Reshaping a nanobody against an archaeal RelE/StbE toxin

The target is an archaeal type II toxin-antitoxin system mRNA interferase toxin of the RelE/StbE family, or possibly one domain of it: MMNWEISVTEEFSKQFKKHRKDGEFVKALDRKIERLKENPHSVGDRLSGNLHGYKSTRITGKLRLIFKIVLDKNEVQLTAIDHRKFDYDRFNFT

The starting binder is a nanobody, numbered sequentially along its chain rather than by an antibody scheme: EVQLVESGGGLVQAGGSLRLSCVASGIINAFELAAWYRQPPGNERDWVATIGEDGAGVADSVKGRFTVSRDNAKNTLYLQMNSLEPEDTATYYCWDLGSSIWGQGTLVTVSS

Modelled complex:
Amino acid sequence: MMNWEISVTEEFSKQFKKHRKDGEFVKALDRKIERLKENPHSVGDRLSGNLHGYKSTRITGKLRLIFKIVLDKNEVQLTAIDHRKFDYDRFNFT
Amino acid sequence: EVQLVESGGGLVQAGGSLRLSCVASGIINAFELAAWYRQPPGNERDWVATIGEDGAGVADSVKGRFTVSRDNAKNTLYLQMNSLEPEDTATYYCWDLGSSIWGQGTLVTVSS
């Protein structure tokens, strides 16, 4: 059993607040986090360009979870929630 | 054992108060982002309160009556419920986002 720790960024926390009333979103996010704890490499797809080093996976509808696998800490950092059809360029993870 | 355990529920008259506790065991950095939800009988689970790095908030229906807080030293999340109304009757669940763990719930019954 893989024992991956989960951390969150301030940006993720801020964006989560927009969806905390949505029961389907919360259930879906909870399920994704469970999978990330078990095997983050099997979840979602790698991103390219200015988001190289990050992955994304669908939560509900057009909303996607953006995350980063931090190998040296055995950790998955939840970095953002965003719309599939919105531009990823506005997320500047510097 | 890794778990969240809620306590503090019970039967109370309208206008009364209860304090719910959610104690985390076996969880590293519990309650970095955490919430209280409630499920009224025969209904869906509703958001009640959230606490995280950027502060705390409560649902409009409980604003001014409920307060969420945490004590990191005791690894405990709290929900202070004042001026309880019959509509607050529900099973209350705590949720720790980072561990993906829900408590088993504590029943709050508010009689008129």

None of these binders has been made or tested, so every structure and binding effect is a computed prediction.

How does Glu32Arg/Ser100Gly alter the way the binder recognises the target? Predicted recognition worsens greatly. In the binder's CDR3 loop, Ser100 hydrogen bonds to both the backbone and side chain of target Asp30 and rests against Ile33 and Glu34. Glycine has no hydroxyl and loses those bonds. In CDR1, Glu32 lies against target Val8, whereas arginine finds no lasting partner. The binder also shifts position, and this candidate alone cannot separate the two effects.

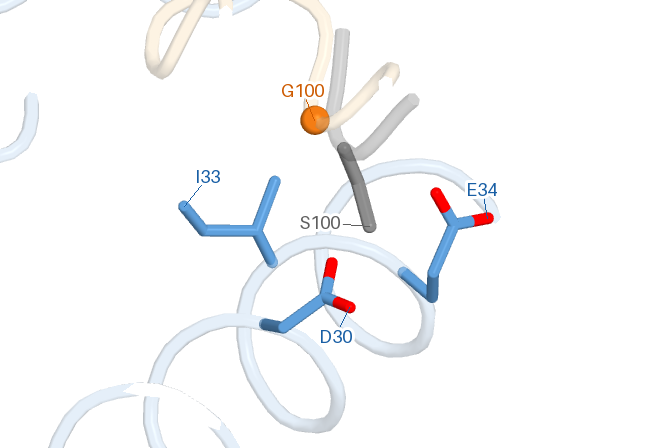
Ser100Gly beside target Asp30, Ile33 and Glu34, with the old side chain in gray, the new in orange and target residues in blue. In every panel, a dashed line is a polar contact in that particular model; a bond that most other predictions lack is treated as absent in the text.

Does Ser100Gly on its own make the starting binder stick better? No, it makes predicted binding far worse. Beyond the serine's own bonds, binder Trp95 loses its hydrogen bond to target Asp30, and binder Leu97 leaves target Phe12 and Ile33. A little new packing elsewhere does not compensate, which suggests that the serine holds the surrounding loop in place.

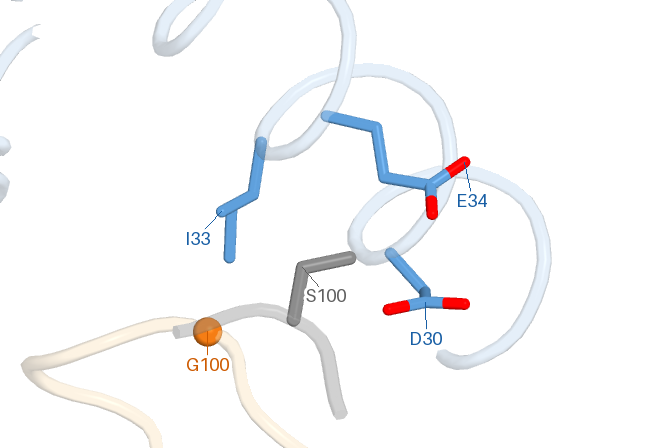
Ser100Gly with target Asp30, Ile33 and Glu34.

How would you rate Leu33Phe/Gly98Arg as a change to binding? Beneficial, the prediction says. In CDR1, Leu33 contacts target Phe12 and Phe16, while the broader phenylalanine ring lies against Ser13 and Phe16 on the same helix. In CDR3, Gly98 only grazes the target, but arginine reaches along target Ile6 and hydrogen bonds to its strand backbone. Together these gains appear to outweigh several losses, including the bond from binder Ser99's backbone to target Lys37. Both substitutions are carried forward in the best design so far.

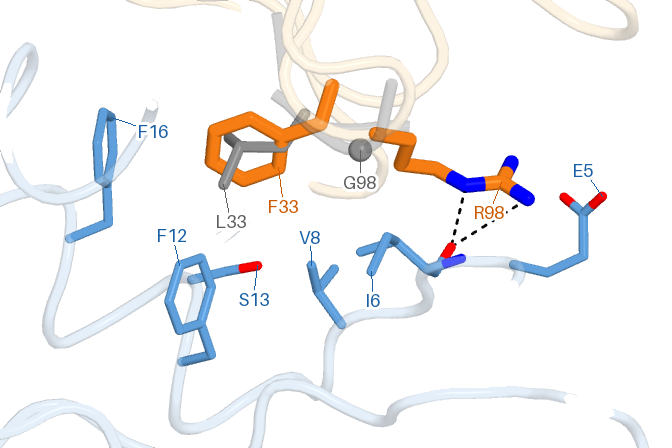
Leu33Phe/Gly98Arg with target Glu5, Ile6, Val8, Phe12, Ser13 and Phe16.

True or false: Leu97Met/Ser100Arg weakens this new binder? True, it is predicted to be much weaker. Binder Leu97 had nestled against the hydrophobic target residues Phe12 and Ile33, with Ser100 bonded to target Asp30. The candidate cannot be placed reliably on the target, so its contacts are unknown. A long arginine plausibly fails to fit where serine does, though the flexible methionine may contribute.

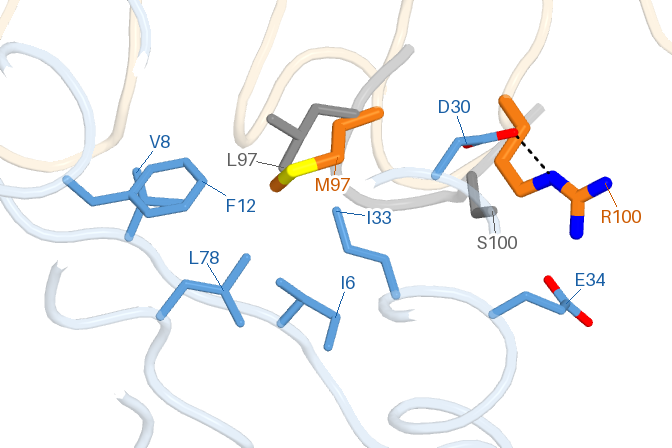
Leu97Met/Ser100Arg near target Phe12, Asp30, Ile33 and Glu34.

How is binding affected by Phe33Arg/Ser100Leu? Very negatively, in the prediction, and no dependable binding arrangement emerges. Arginine puts a charge where the binder's ring met target Phe16, and leucine has no hydroxyl to offer target Asp30. Either could account for the decline.

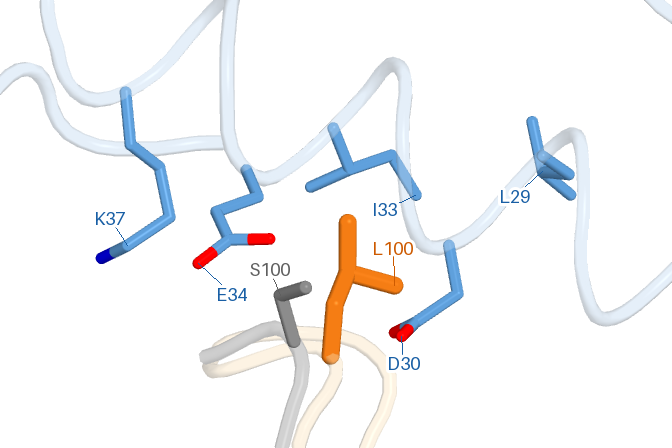
Ser100Leu overlaid on the earlier design's pose, near target Asp30, Ile33 and Glu34.

Does Phe33Leu/Leu97Glu undermine what the best design so far does well? Yes, predicted binding suffers badly, and the binder's placement becomes uncertain. Leucine at binder position 33 merely restores the starting residue, so suspicion falls more on Glu97. Burying a carboxylate against target Phe12 and Ile33 should be costly, although the pairing leaves that an inference.

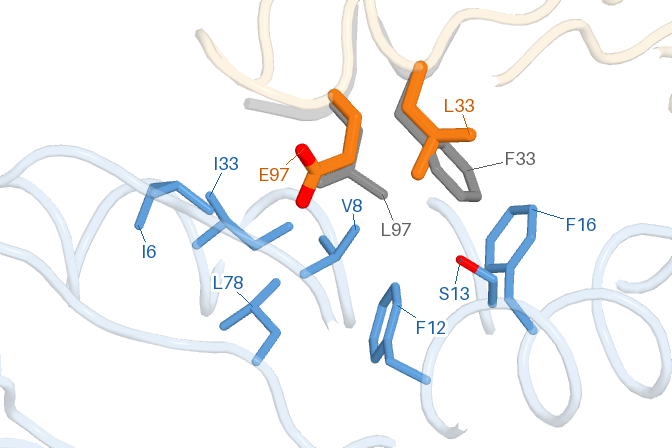
Phe33Leu/Leu97Glu overlaid on the earlier design's pose, near target Phe12, Ser13, Phe16 and Ile33.

What does Ser100Asn do to recognition of the target? Modelled recognition worsens sharply, with no trustworthy picture of the complex. Asparagine is polar and can form hydrogen bonds, but its amide is bulkier and reaches farther than serine's hydroxyl. Taken with the glycine result, this suggests that the site beside target Asp30 needs both a bonding group and a very small side chain.

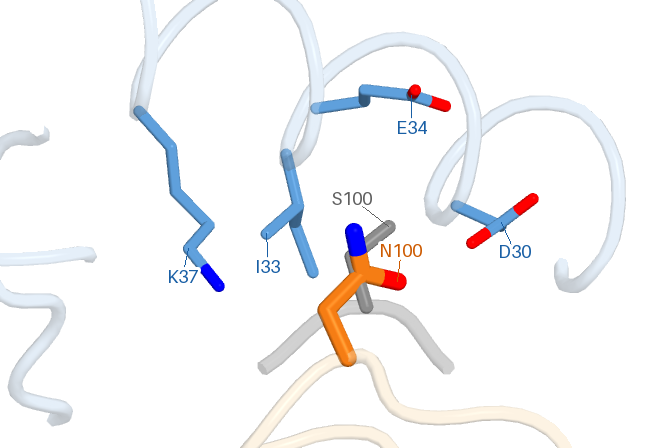
Ser100Asn with target Asp30, Ile33, Glu34 and Lys37.

In your view, does Leu97Asn/Arg98Lys help the binder stick? No, it is expected to bind far worse. Asparagine brings a polar amide to the oily patch at target Phe12 and Ile33. Lysine keeps arginine's charge but lacks the flat guanidinium group that may suit the contact with target Ile6. With no credible placement for this candidate, both explanations remain tentative.

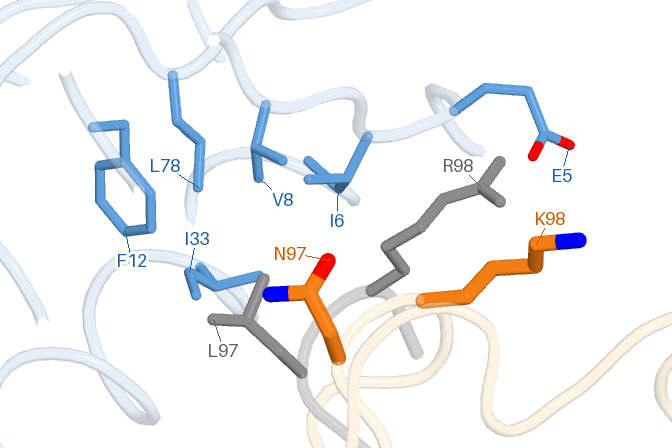
Leu97Asn/Arg98Lys overlaid on the earlier design's pose, near target Ile6, Phe12 and Ile33.

What rating would you give Asp54Ser/Ser100Leu? Very harmful to predicted binding, leaving the arrangement of the complex unresolved. Binder Asp54, in CDR2, only brushes target Ser13 and Lys17 in the best design so far, so it seems to have little to lose. The likelier cause is that leucine again removes the hydroxyl facing target Asp30.

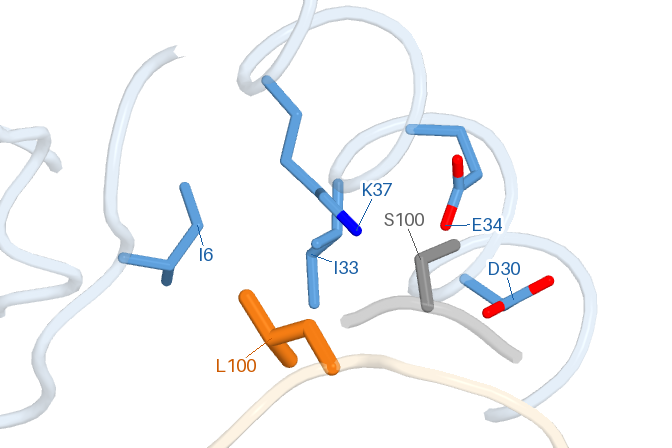
Ser100Leu with target Ile6, Asp30, Ile33, Glu34 and Lys37.

Is it true that Phe33Gly makes a weaker binder? It is, and the computed loss is large. Glycine strips away the whole side chain that lay against target Ser13 and Phe16, and no reliable complex is found. This single substitution shows that the position matters, probably for covering the target helix and perhaps also for keeping CDR1 from becoming too flexible.

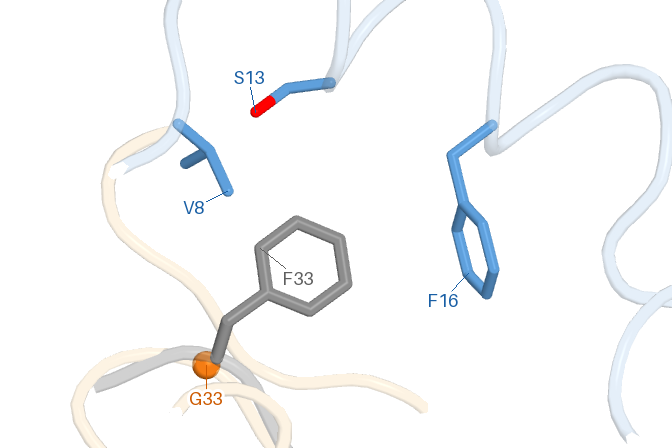
Phe33Gly overlaid on the earlier design's pose, with target Val8, Ser13 and Phe16.

How does binding respond to Thr50Pro? Negatively, with a steep predicted drop and no settled placement. Binder Thr50, in CDR2, makes only glancing contact with target Phe16 and Arg20, so lost contacts hardly explain the result. Proline restricts the backbone and removes its amide hydrogen, which may distort the nanobody itself.

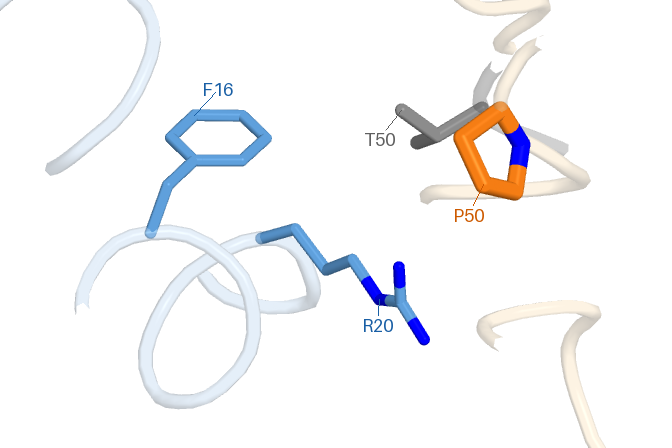
Thr50Pro overlaid on the earlier design's pose, with target Phe16 and Arg20.

Does Phe33Arg/Ser100Tyr erode the strengths of the best design so far? Yes, severely, according to the prediction. The binder gives up both its aromatic contact with target Phe16 and its serine at target Asp30. Tyrosine does carry a hydroxyl, but at the far end of a large ring, where it is unlikely to make the same bonds. The modelled complex is too uncertain to show new contacts.

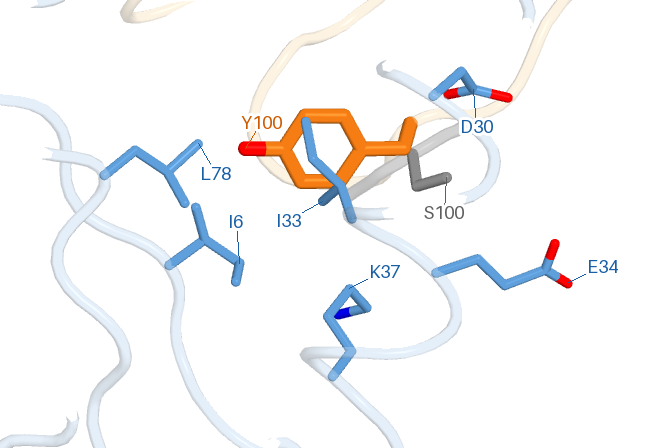
Ser100Tyr overlaid on the earlier design's pose, near target Asp30, Ile33 and Glu34.

How does Thr50Asp change the binder's recognition of the target? Predicted recognition improves. Where threonine scarcely reached target Arg20, aspartate sits against that loop residue and forms a salt bridge with it. The likely benefit is a negative charge placed beside a positive one, at a position that previously offered little contact. Asp50 joins Phe33 and Arg98 in the best design so far.

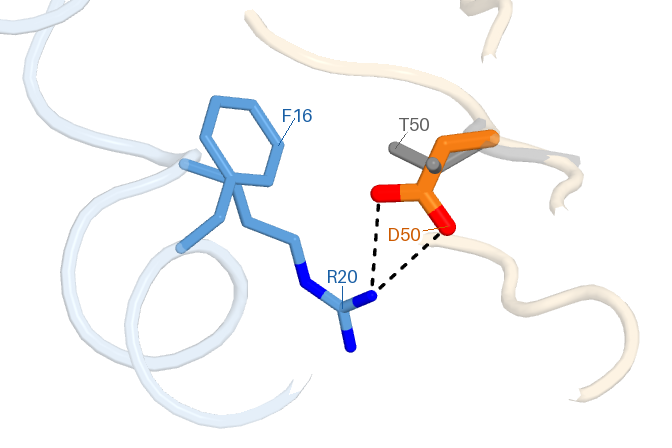
Thr50Asp with target Phe16 and Arg20.

Would you expect Gly52Gln/Ile101Lys to make the binder stick better? It does improve predicted binding. Neither original residue has a steady target contact. Gln52, in CDR2, now hydrogen bonds to target Ser13, while Lys101, in CDR3, just skims target Asp30. Binder Phe33 and Leu97 both gain contact with target Val8. Against that, binder Arg98 loses its bond to the backbone of target Ile6, and binder Glu44 approaches the similarly charged target Glu24. The new bond and packing probably outweigh these costs, though neither substitution can take sole credit. Both are kept.

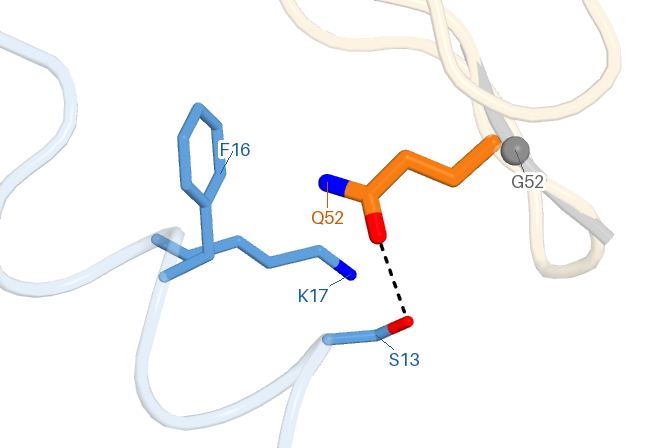
Gly52Gln with target Ser13, Phe16 and Lys17.

How should Asp50Thr/Arg98Asn be rated? Harmful to binding, as modelled. Returning to threonine removes the salt bridge with target Arg20. Asn98 keeps a hydrogen bond that this position's backbone now makes to target Lys37, but lacks arginine's packing against Ile6, and binder Leu97 leaves target Val8. The earlier gain from aspartate suggests that the lost salt bridge is at least partly responsible.

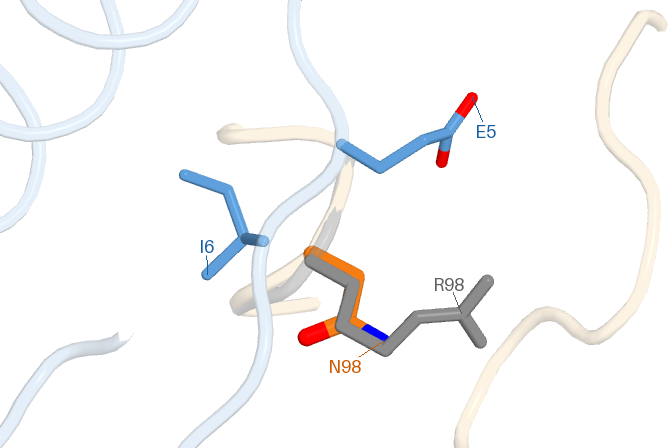
Arg98Asn with target Glu5 and Ile6.

True or false: Gln52Arg/Ser100Met loosens the binder's hold? True, predicted binding is far weaker. Arg52 loses glutamine's bond to target Ser13 and brings a positive charge close to target Lys17 and Arg20. Met100 trades the bonds to target Asp30 for a hydrophobic cluster of target Ile6, Val8, Phe12, Leu29, Ile33 and Leu78. The binder moves, and its Phe33 leaves target Val8, Phe12 and Ser13. Extensive new packing apparently cannot repay the lost bonds, displacement and likely repulsion.

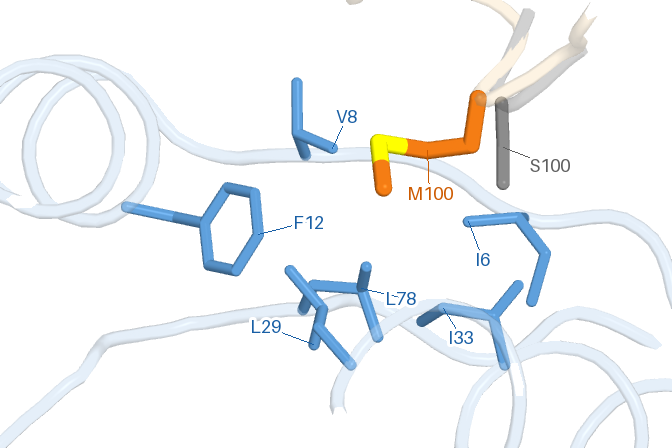
Ser100Met near target Ile6, Phe12, Leu29 and Ile33, with the old binder overlaid on the new pose.

What happens to binding with Leu97Met/Ser100Tyr? It is predicted to fall heavily. Tyr100 enters much the same hydrophobic cluster, without serine's bonds to target Asp30. Binder position 97 moves from target Val8, Phe12, Ile33 and Leu78 to Phe12, Ser13 and Phe16, and binder Phe33 is displaced again as the complex rearranges. A bulky residue at position 100 may compete for the patch that Leu97 already fills.

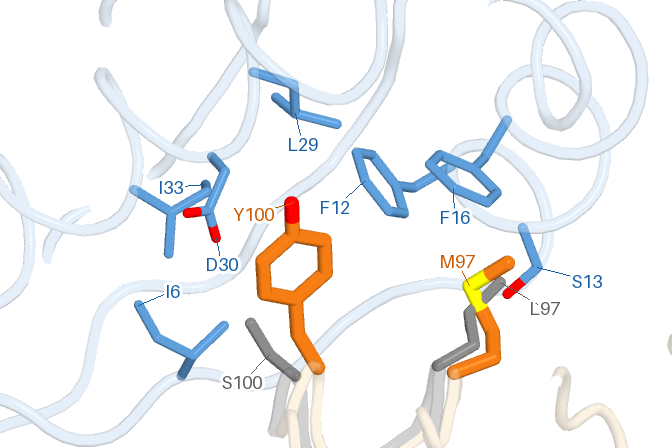
Leu97Met/Ser100Tyr near target Phe12, Phe16, Asp30 and Ile33, with the old binder overlaid on the new pose.

Does Asp50Trp/Trp95Phe undercut the best design so far? Yes, expected binding is much poorer, and no convincing placement remains. Tryptophan at position 50 replaces the charged partner of target Arg20 with a large neutral ring. Binder Trp95, in CDR3, had lain against target Phe16, Val26 and Asp30 while hydrogen bonding to Asp30. Phenylalanine is smaller and has no ring nitrogen to donate that bond. Both losses may matter.

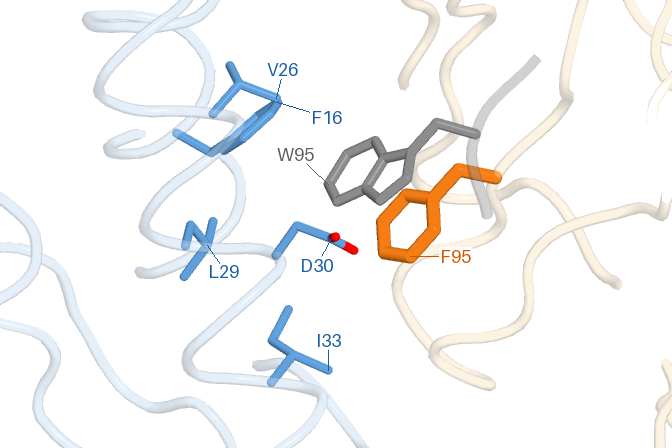
Trp95Phe with target Phe16, Val26, Leu29, Asp30 and Ile33.

How does Gln52Ala/Arg98Asn alter recognition? It worsens in the prediction. Alanine cannot make glutamine's hydrogen bond to target Ser13. Asn98 retains the backbone bond to target Lys37 and gains a bond to the backbone of target Ile6, but arginine's packing there disappears. Binder Leu97 again loses target Val8, hinting that Arg98 helps position its neighbour. Easing the like-charge approach between binder Glu44 and target Glu24 seems insufficient to compensate.

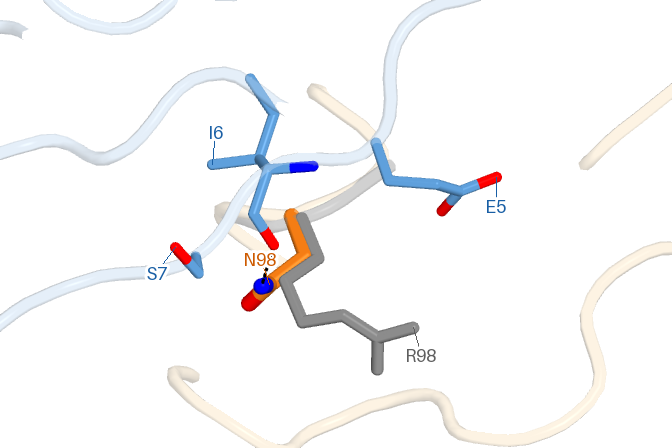
Arg98Asn with target Glu5, Ile6 and Ser7.

The best design overall carries Leu33Phe/Thr50Asp/Gly52Gln/Gly98Arg/Ile101Lys. It has a confidently modelled interface and is predicted to bind far better than the starting nanobody.

Its sequence is: EVQLVESGGGLVQAGGSLRLSCVASGIINAFEFAAWYRQPPGNERDWVADIQEDGAGVADSVKGRFTVSRDNAKNTLYLQMNSLEPEDTATYYCWDLRSSKWGQGTLVTVSS

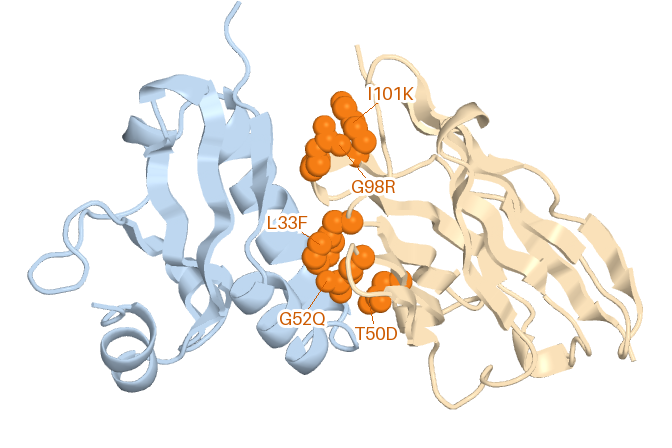
The whole final complex, with the target in pale blue, the binder in pale orange and side chains that differ from the start as orange spheres.

For this target, the predictions favor a binder that surrounds target Asp30 with hydrogen bonds, supplied here by Ser100, Trp95 and framework Trp102. Position 100 appears to need serine's small size and hydroxyl: every candidate replacing it fares far worse, although only glycine and asparagine are tried alone. They also favor hydrophobic cover nearby, with an aromatic ring at binder position 33 against target Val8, Phe12, Ser13 and Phe16, and leucine at binder position 97 against target Val8, Phe12, Ile33 and Leu78.

Around that core, the favored design pairs binder Asp50 with target Arg20, binder Asp54 with target Lys17, and binder Gln52 with target Ser13, while the long Arg98 lies along target Ile6. Of these, only Asp50 has a gain shown in isolation. Binder framework residues Tyr37 and Trp47 also meet the target's Arg20 loop, but are never varied. The predictions argue against replacing binder Ser100, removing the ring at position 33 or putting proline at 50. Less directly, the paired substitutions caution against a charge at 33, polar or charged residues at 97, a positive charge at 52, shortening Arg98 and giving up the hydrogen bond from Trp95.